Biochemist: The target is a HIRAN domain-containing protein from Cellulomonas, with this sequence: MDPSSSTRMPGRLVPAGGGHVPVRVRGFIEDAAPARAQRSERGFAVVLARTEHDVVKVVDGATVLGYLPEAWSRVIDFELWSAEQAGEPALARAVLEGARGDRDLFVMLSWGRRRA

The binder is a nanobody, starting from this sequence: QVQLVESGGGLVQAGGSLRLSCAASGFTSGISFTAWFRRAPGKEREFVAYIFEARGLTEYTDSVKGRFTISRDHAKNTVSLQMNSLRPEDTAVYYCAKIVFPGIDTYKYWGQGTRVTVSA

In silico complex, binder last:
Amino acid sequence: MDPSSSTRMPGRLVPAGGGHVPVRVRGFIEDAAPARAQRSERGFAVVLARTEHDVVKVVDGATVLGYLPEAWSRVIDFELWSAEQAGEPALARAVLEGARGDRDLFVMLSWGRRRA
Amino acid sequence: QVQLVESGGGLVQAGGSLRLSCAASGFTSGISFTAWFRRAPGKEREFVAYIFEARGLTEYTDSVKGRFTISRDHAKNTVSLQMNSLRPEDTAVYYCAKIVFPGIDTYKYWGQGTRVTVSA
């Protein structure tokens, strides 16, 4: 599908400037992913959803693709909270990478803006 | 023994071109990801471009789209950044970084950097 259709997916991009740090999604199984995710050569948008257990789910439509590592859930917690306060789904770019049949799902994030 | 070595930096006039290279050694096979970052004097390090090395998926920061191209030479185990239409604001030390994903772990490696100076 033409990437221009991505404008039909309202939400707040997390991180706002786009992501460049690949974060492996835990619990992902390639064969369980929807066909469009499996066919996407340039990546696809997913929703990051906070849960009651400090776990961030990675969601594509109705499908839970997996979850972020706990450390990353903490790194992006403020951005997810901010999206919730704005009433907007938190969107991130995800990519499949690896050997066919054994690919992993990566959510593209960034390190938080931390200053020492 | 893992090493990343950048090369190709230098002094160039605005509007000119440079090609940076990142030669990797000591890495095992597996999922890997290479990115270029840059740090201008007095500024934070910022993302420039990345490539997922197996399938060649790339992305760029907005300020370099259309001017910079990241590419991978599997045979030479080298990732390059072709920088065209250079501007004074592209002046920075450029670093390559490689991220690998053994098991459930993630490891990040940095090169020492190569300086790019773009004169007006």

Where is the site?

Structural biologist: It covers target strands carrying His20, Pro22, Arg24, Arg93, Glu97 and Phe106, plus nearby loops. Numbering runs sequentially along each chain, without an antibody scheme. All the complexes and binding outcomes here are computed, not measured.

Biochemist: Each trial alters the current lead, initially the starting nanobody. Does p.Phe101Asp gain or lose affinity?

Structural biologist: It is predicted to lose affinity. In CDR3, Phe101 rests against the target's Pro22, Arg24 and Phe106, and its backbone hydrogen-bonds to Arg24. The variant has no reliable pose, but a small, charged aspartate probably cannot replace the ring's packing.

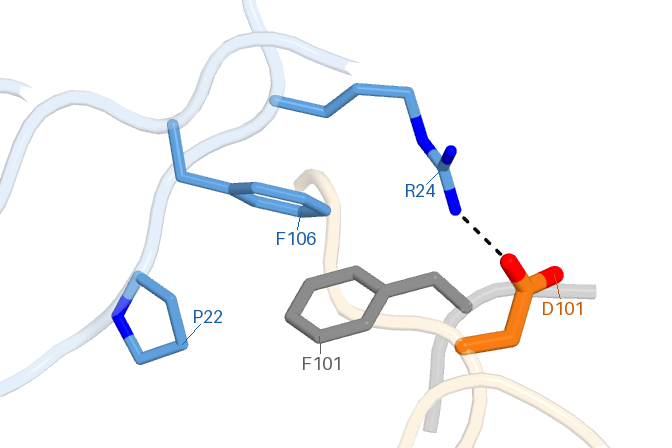
The p.Phe101Asp swap, with the old side chain gray, the new one orange, and target Pro22, Arg24 and Phe106 blue. These views use one predicted model apiece and draw its polar contacts as dashes; some don't hold up in repeat predictions, and the text doesn't count them.

Biochemist: How does p.Arg55Asn rank against the current lead?

Structural biologist: Below it in predicted binding. Arg55, in CDR2, forms a salt bridge with target Glu41 and hydrogen bonds with Leu96 and Glu97, though it lies near the target's like-charged Arg103. Asparagine's placement is uncertain; it presumably lacks the charge and reach to keep that network.

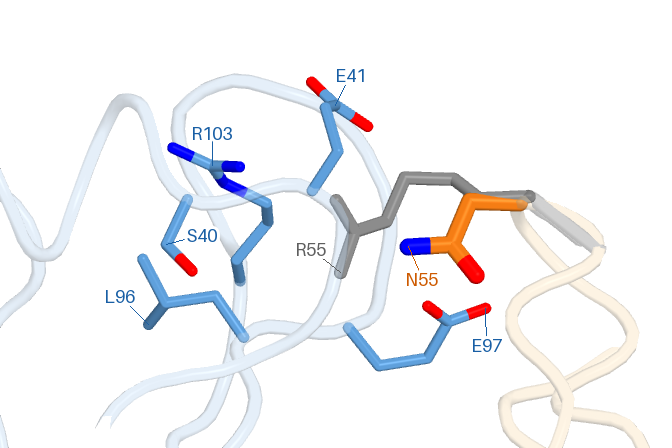
The p.Arg55Asn variant laid onto the earlier pose, beside target Glu41, Leu96, Glu97 and Arg103.

Biochemist: Suppose p.Phe33Arg and p.Glu59Asp are both present. Is it a poorer binder?

Structural biologist: Yes, it is expected to be poorer. Phe33 in CDR1 contacts target Pro22 and Met108, while Glu59 in CDR2 pairs with target Arg93. No dependable pose emerges. Either putting charge on a nonpolar patch or shortening the acid could be responsible.

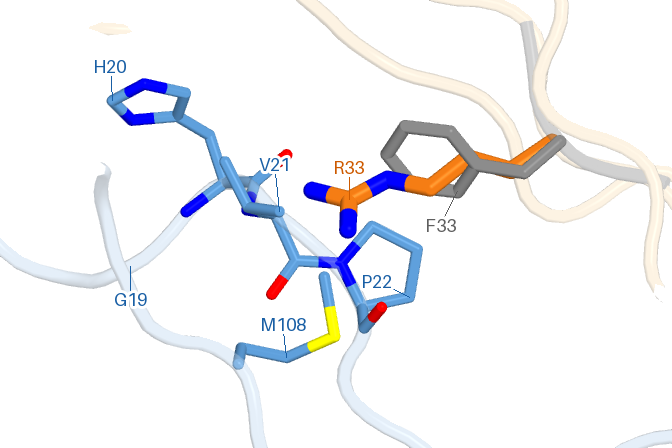
The p.Phe33Arg swap laid onto the earlier pose, near target His20, Pro22 and Met108.

Biochemist: Is binding worse or better with p.Ala54Met?

Structural biologist: Far better, by prediction, and this becomes the current lead. CDR2 position 54 keeps its backbone hydrogen bond to target Glu97, and methionine adds packing against Glu97 and Gly98. Its flexible, uncharged chain likely covers surface that alanine cannot reach. The binder's Ile104 also gains a backbone hydrogen bond to target Arg24.

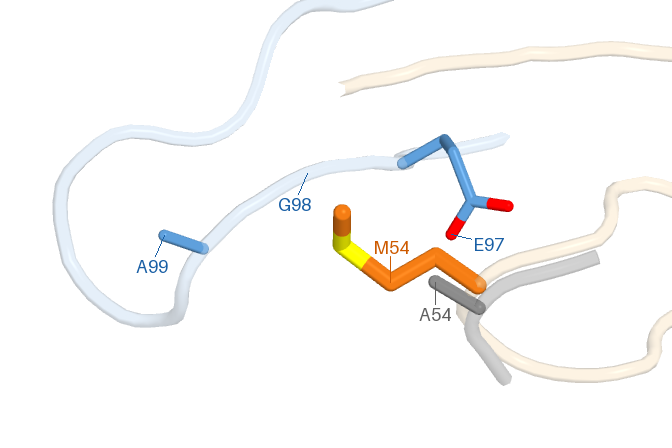
The p.Ala54Met swap beside target Glu97, Gly98 and Ala99.

Biochemist: Up, down or flat: binding after p.Phe101Leu with p.Asp105Phe?

Structural biologist: Sharply down in the prediction. In the current lead, both CDR3 residues make backbone hydrogen bonds to target Arg24. The variant cannot be placed with confidence. Losing the ring at 101 or crowding the loop at 105 might explain it, but the effects are not separated.

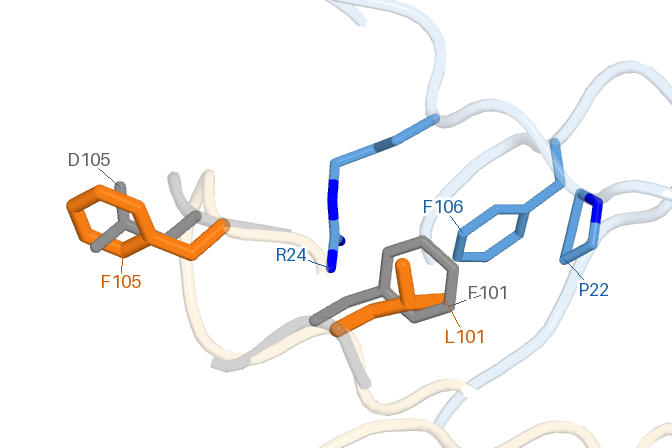
The p.Phe101Leu and p.Asp105Phe swaps with target Pro22, Arg24 and Phe106.

Biochemist: Does p.Ile31Phe with p.Lys108Tyr gain or lose affinity?

Structural biologist: It loses predicted affinity. CDR1 position 31 still meets target Glu97, Gly98 and Phe106 but lets go of Asp104. CDR3 position 108 touches target Trp111 either way. The binder's Ile104 loses its bond to target Arg24, while its Arg55 gains one to the target's Ser40 backbone and leaves Arg103. These mixed changes offer no clear cause.

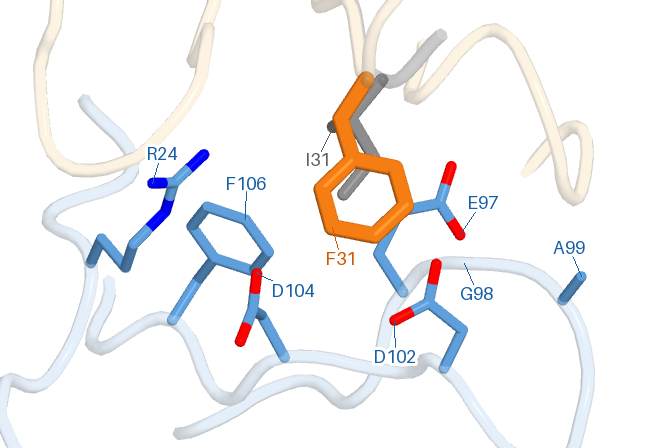
The p.Ile31Phe swap among target Glu97, Gly98, Asp104 and Phe106.

Biochemist: Would p.Ile31Asn with p.Phe33Met make a poorer binder?

Structural biologist: Yes, a far poorer one, as modelled. Ile31 lies against target Phe106 and its neighbours, and Phe33 against Pro22 and Met108. The new contacts are uncertain, but making one residue polar and removing the other's ring plausibly erodes CDR1's nonpolar packing.

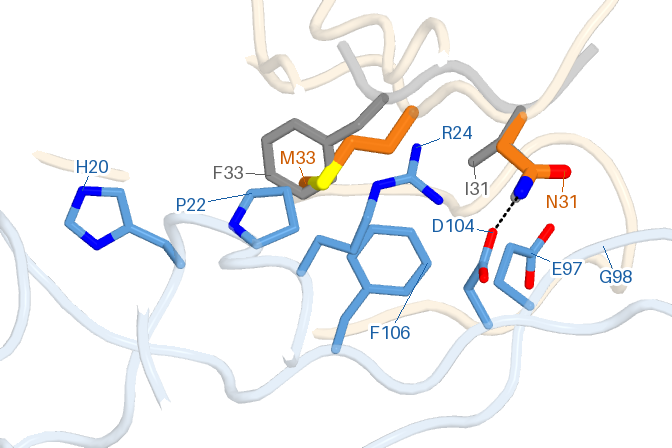
The p.Ile31Asn and p.Phe33Met swaps near target Pro22, Glu97 and Phe106.

Biochemist: Is binding worse or better with p.Phe52Asp and p.Met54Glu?

Structural biologist: Much worse, the prediction says. CDR2's Phe52 nestles among target Pro22, Val95, Glu97, Phe106 and Met108, and Met54 also touches Glu97. Without a trustworthy pose, I can only infer that two acids suit this largely nonpolar patch and its glutamate badly.

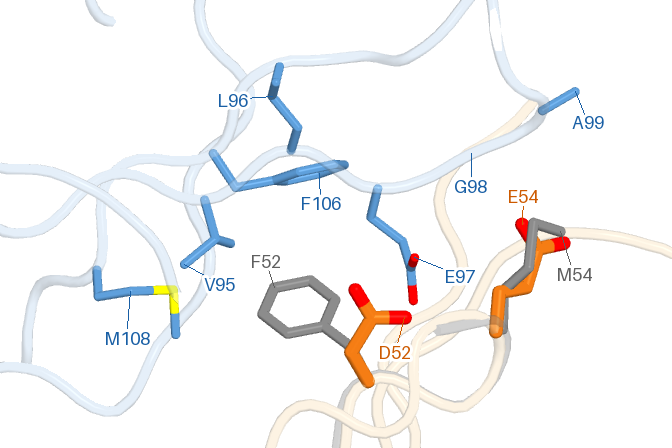
The p.Phe52Asp and p.Met54Glu variant laid onto the earlier pose, with target Val95, Glu97, Phe106 and Met108.

Biochemist: Up, down or flat after p.Ile31Arg with p.Glu59Leu?

Structural biologist: Computed binding is far down. In the current lead, Glu59 forms salt bridges with target Arg42 and Arg93, which leucine cannot do. Arginine meanwhile brings bulk and charge where Ile31 meets target Phe106. Either could hurt, and the variant's pose is unresolved.

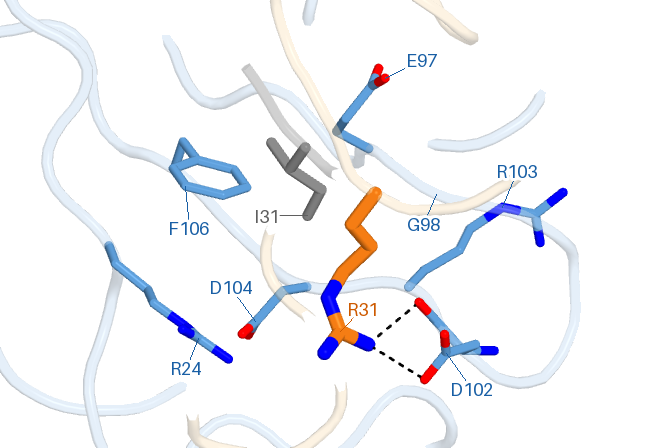
The p.Ile31Arg swap near target Arg24, Glu97, Asp104 and Phe106.

Biochemist: Does p.Ile104Glu gain or lose affinity?

Structural biologist: Neither; predicted affinity is about unchanged, so the current lead stays. Ile104 in CDR3 hydrogen-bonds to target Arg24 through its backbone, whereas glutamate only grazes that residue. An opposite charge nearby does not guarantee a salt bridge.

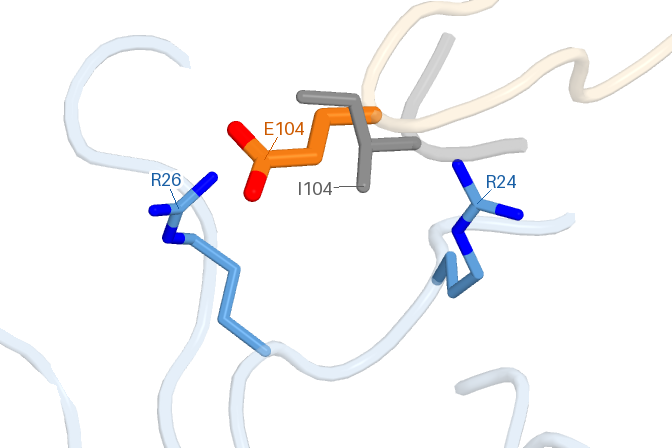
The p.Ile104Glu swap with target Arg24 and Arg26.

Biochemist: Where does p.Pro102Ala rank against the current lead?

Structural biologist: Far below it in modelled binding. Pro102 hardly contacts target Arg24, and the variant has no reliable pose, so contacts do not explain this. Proline restricts the backbone and may hold CDR3 in a shape its neighbours need.

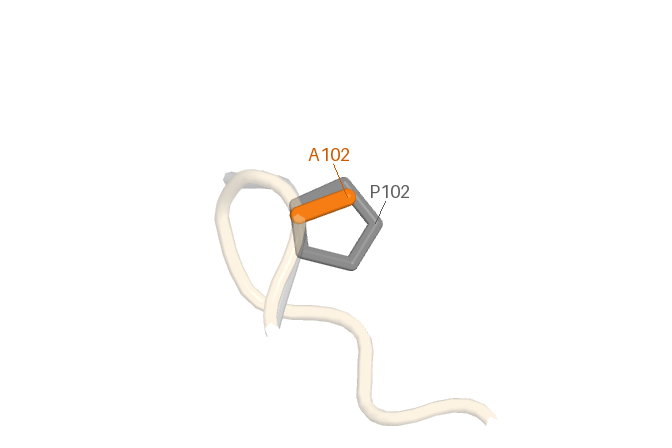
The p.Pro102Ala swap, with no target residue close enough to draw.

Biochemist: Suppose p.Met54Glu comes alone. Is the binder poorer?

Structural biologist: Yes, it is predicted to be poorer. Glutamate still touches target Gly98 but loses the packing and backbone hydrogen bond with Glu97, probably through like-charge repulsion. The drop is milder than when p.Phe52Asp accompanies it, suggesting that swap does harm of its own.

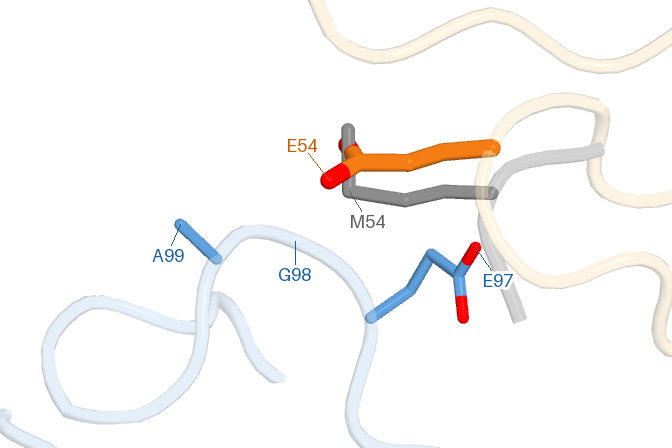
The p.Met54Glu swap beside target Glu97, Gly98 and Ala99.

Biochemist: Is binding worse or better with p.Met54Asp?

Structural biologist: Worse, as computed. Aspartate merely brushes target Glu97, giving up the hydrogen bond and methionine's packing. A new contact between binder Ile99 and target Trp111 does not compensate. Acids of either length seem unwelcome here.

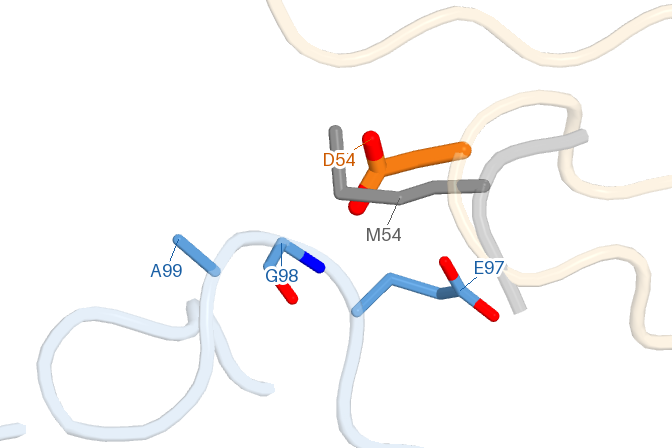
The p.Met54Asp swap beside target Glu97, Gly98 and Ala99.

Biochemist: Up, down or flat with p.Phe33Val?

Structural biologist: Predicted binding falls steeply. The variant cannot be placed reliably, but valine is probably too short to span target Pro22 and Met108 as the ring does. Being hydrophobic appears insufficient at this position.

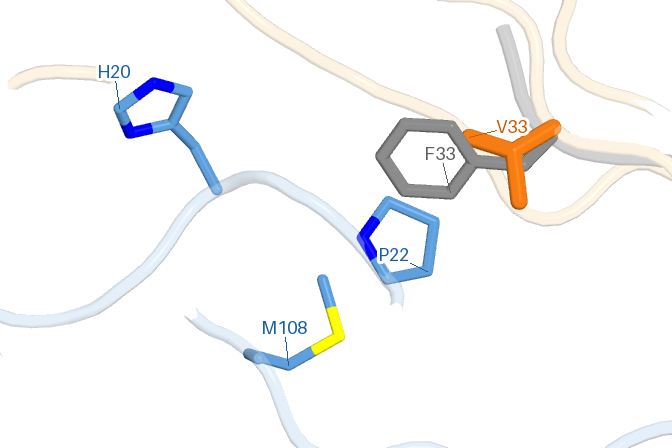
The p.Phe33Val swap with target His20, Pro22 and Met108.

Biochemist: Does p.Glu53Gly gain or lose affinity?

Structural biologist: It gains predicted affinity and becomes the current lead. Either residue at this CDR2 position only skims target Glu97, but the binder's Arg55 now forms a salt bridge with it. Removing an acid may ease repulsion, or glycine may let the loop adjust. Binder Phe33 also picks up target His20, while Phe33 and Phe52 lose target Met108, and Ile31 loses target Asp104.

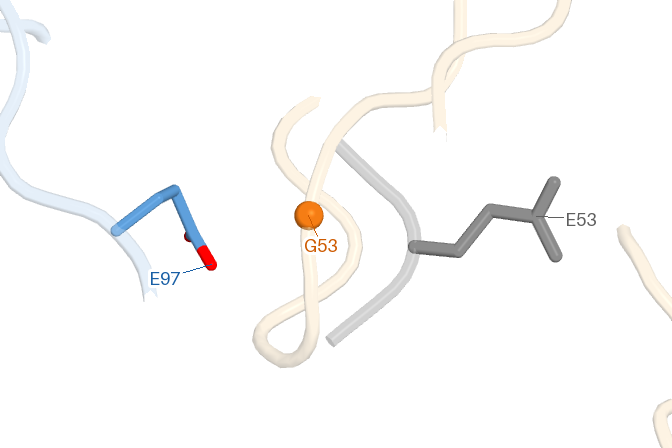
The p.Glu53Gly swap beside target Glu97.

Biochemist: How does p.Thr58Ser rank?

Structural biologist: About level with the current lead in predicted binding, and it is not kept. Both residues hydrogen-bond to target Arg42 through the CDR2 backbone, so threonine's methyl group seems dispensable. Binder Phe52 regains target Met108 without evident benefit.

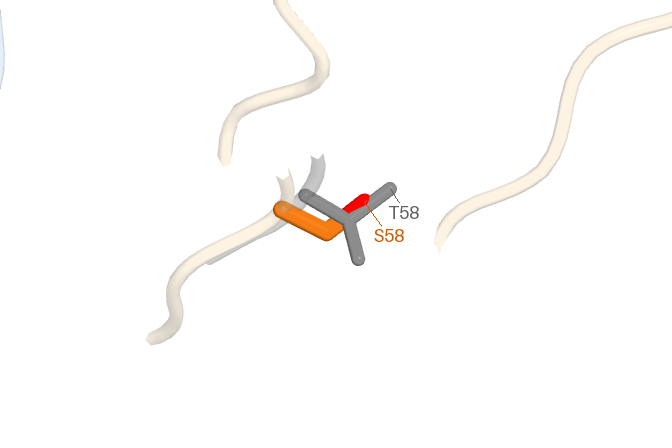
The p.Thr58Ser swap, with no target residue close enough to draw.

Biochemist: Would p.Phe33Tyr with p.Phe101Trp make a poorer binder?

Structural biologist: No, a better one by prediction, and both join the current lead. Tyr33 keeps the packing against target His20 and Pro22 and adds a hydrogen bond to the His20 backbone. Trp101 still covers target Pro22, Arg24 and Phe106, though without the backbone bond to Arg24. The added hydroxyl, the broader ring or both may help.

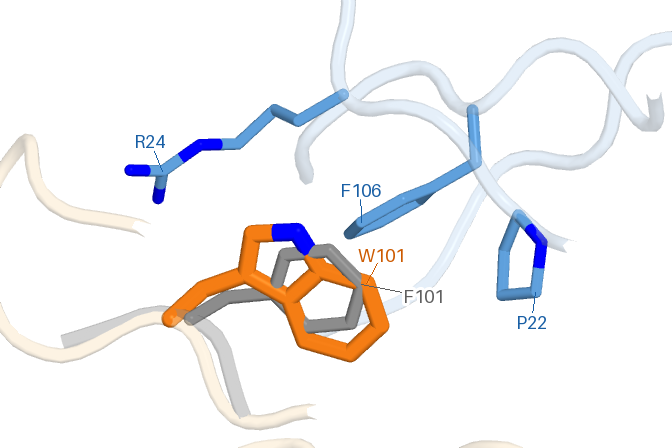
The p.Phe101Trp swap against target Pro22, Arg24 and Phe106.

Biochemist: Is binding worse or better with p.Tyr33Phe and p.Met54Asp?

Structural biologist: Far worse, as modelled. Phe33 retains the packing but loses the hydrogen bond to target His20. Asp54 keeps its backbone bond to target Glu97 yet leaves Gly98, and binder Asp105 loses its bond to target Arg24. Aspartate at 54 is unfavorable alone in an earlier lead, and losing the hydroxyl may add to that.

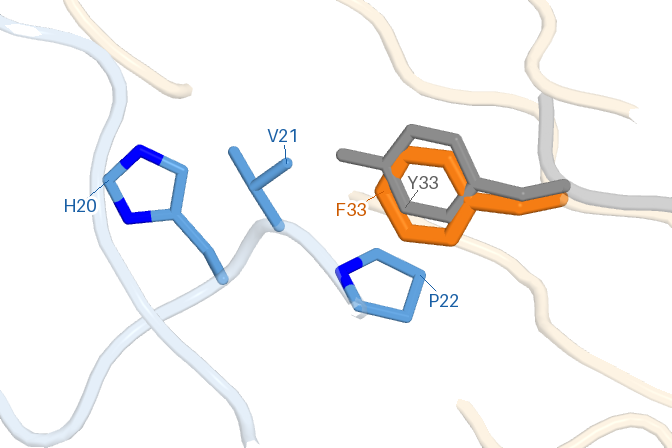
The p.Tyr33Phe swap with target His20, Val21 and Pro22.

Biochemist: Which design ranks highest overall?

Structural biologist: The one carrying p.Phe33Tyr, p.Glu53Gly, p.Ala54Met and p.Phe101Trp, which is predicted to bind far better than the start and has a confidently modelled interface. Its sequence is: QVQLVESGGGLVQAGGSLRLSCAASGFTSGISYTAWFRRAPGKEREFVAYIFGMRGLTEYTDSVKGRFTISRDHAKNTVSLQMNSLRPEDTAVYYCAKIVWPGIDTYKYWGQGTRVTVSA

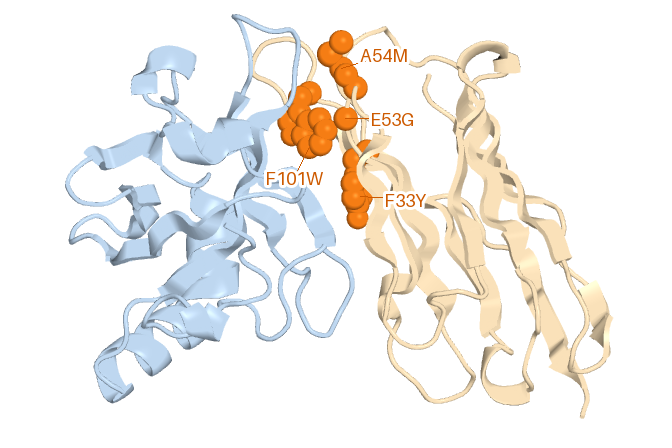
The whole final complex, with the target pale blue, the binder pale orange and side chains that differ from the start as orange spheres.

Biochemist: So what does this target want from a binder?

Structural biologist: The predictions favor aromatic rings at binder positions 33, 52 and 101, gathered around target Pro22, with Tyr33 and Trp101 the best pairing tried. Near target Glu97 they favor methionine at 54, glycine over glutamate at 53, and arginine at 55. They also support keeping the binder's Ile31 for packing and its Glu59 for target Arg42 and Arg93, although that evidence, like that for Phe52, comes from paired swaps.

In CDR3, they favor keeping Pro102, next to the backbone stretch that hydrogen-bonds to target Arg24. Binder positions 58 and 104, which bond through their backbones, tolerate the swaps tried. What they argue against is replacing the rings with smaller or charged side chains, or putting an acid at binder positions 52 to 54, beside the target's own glutamate.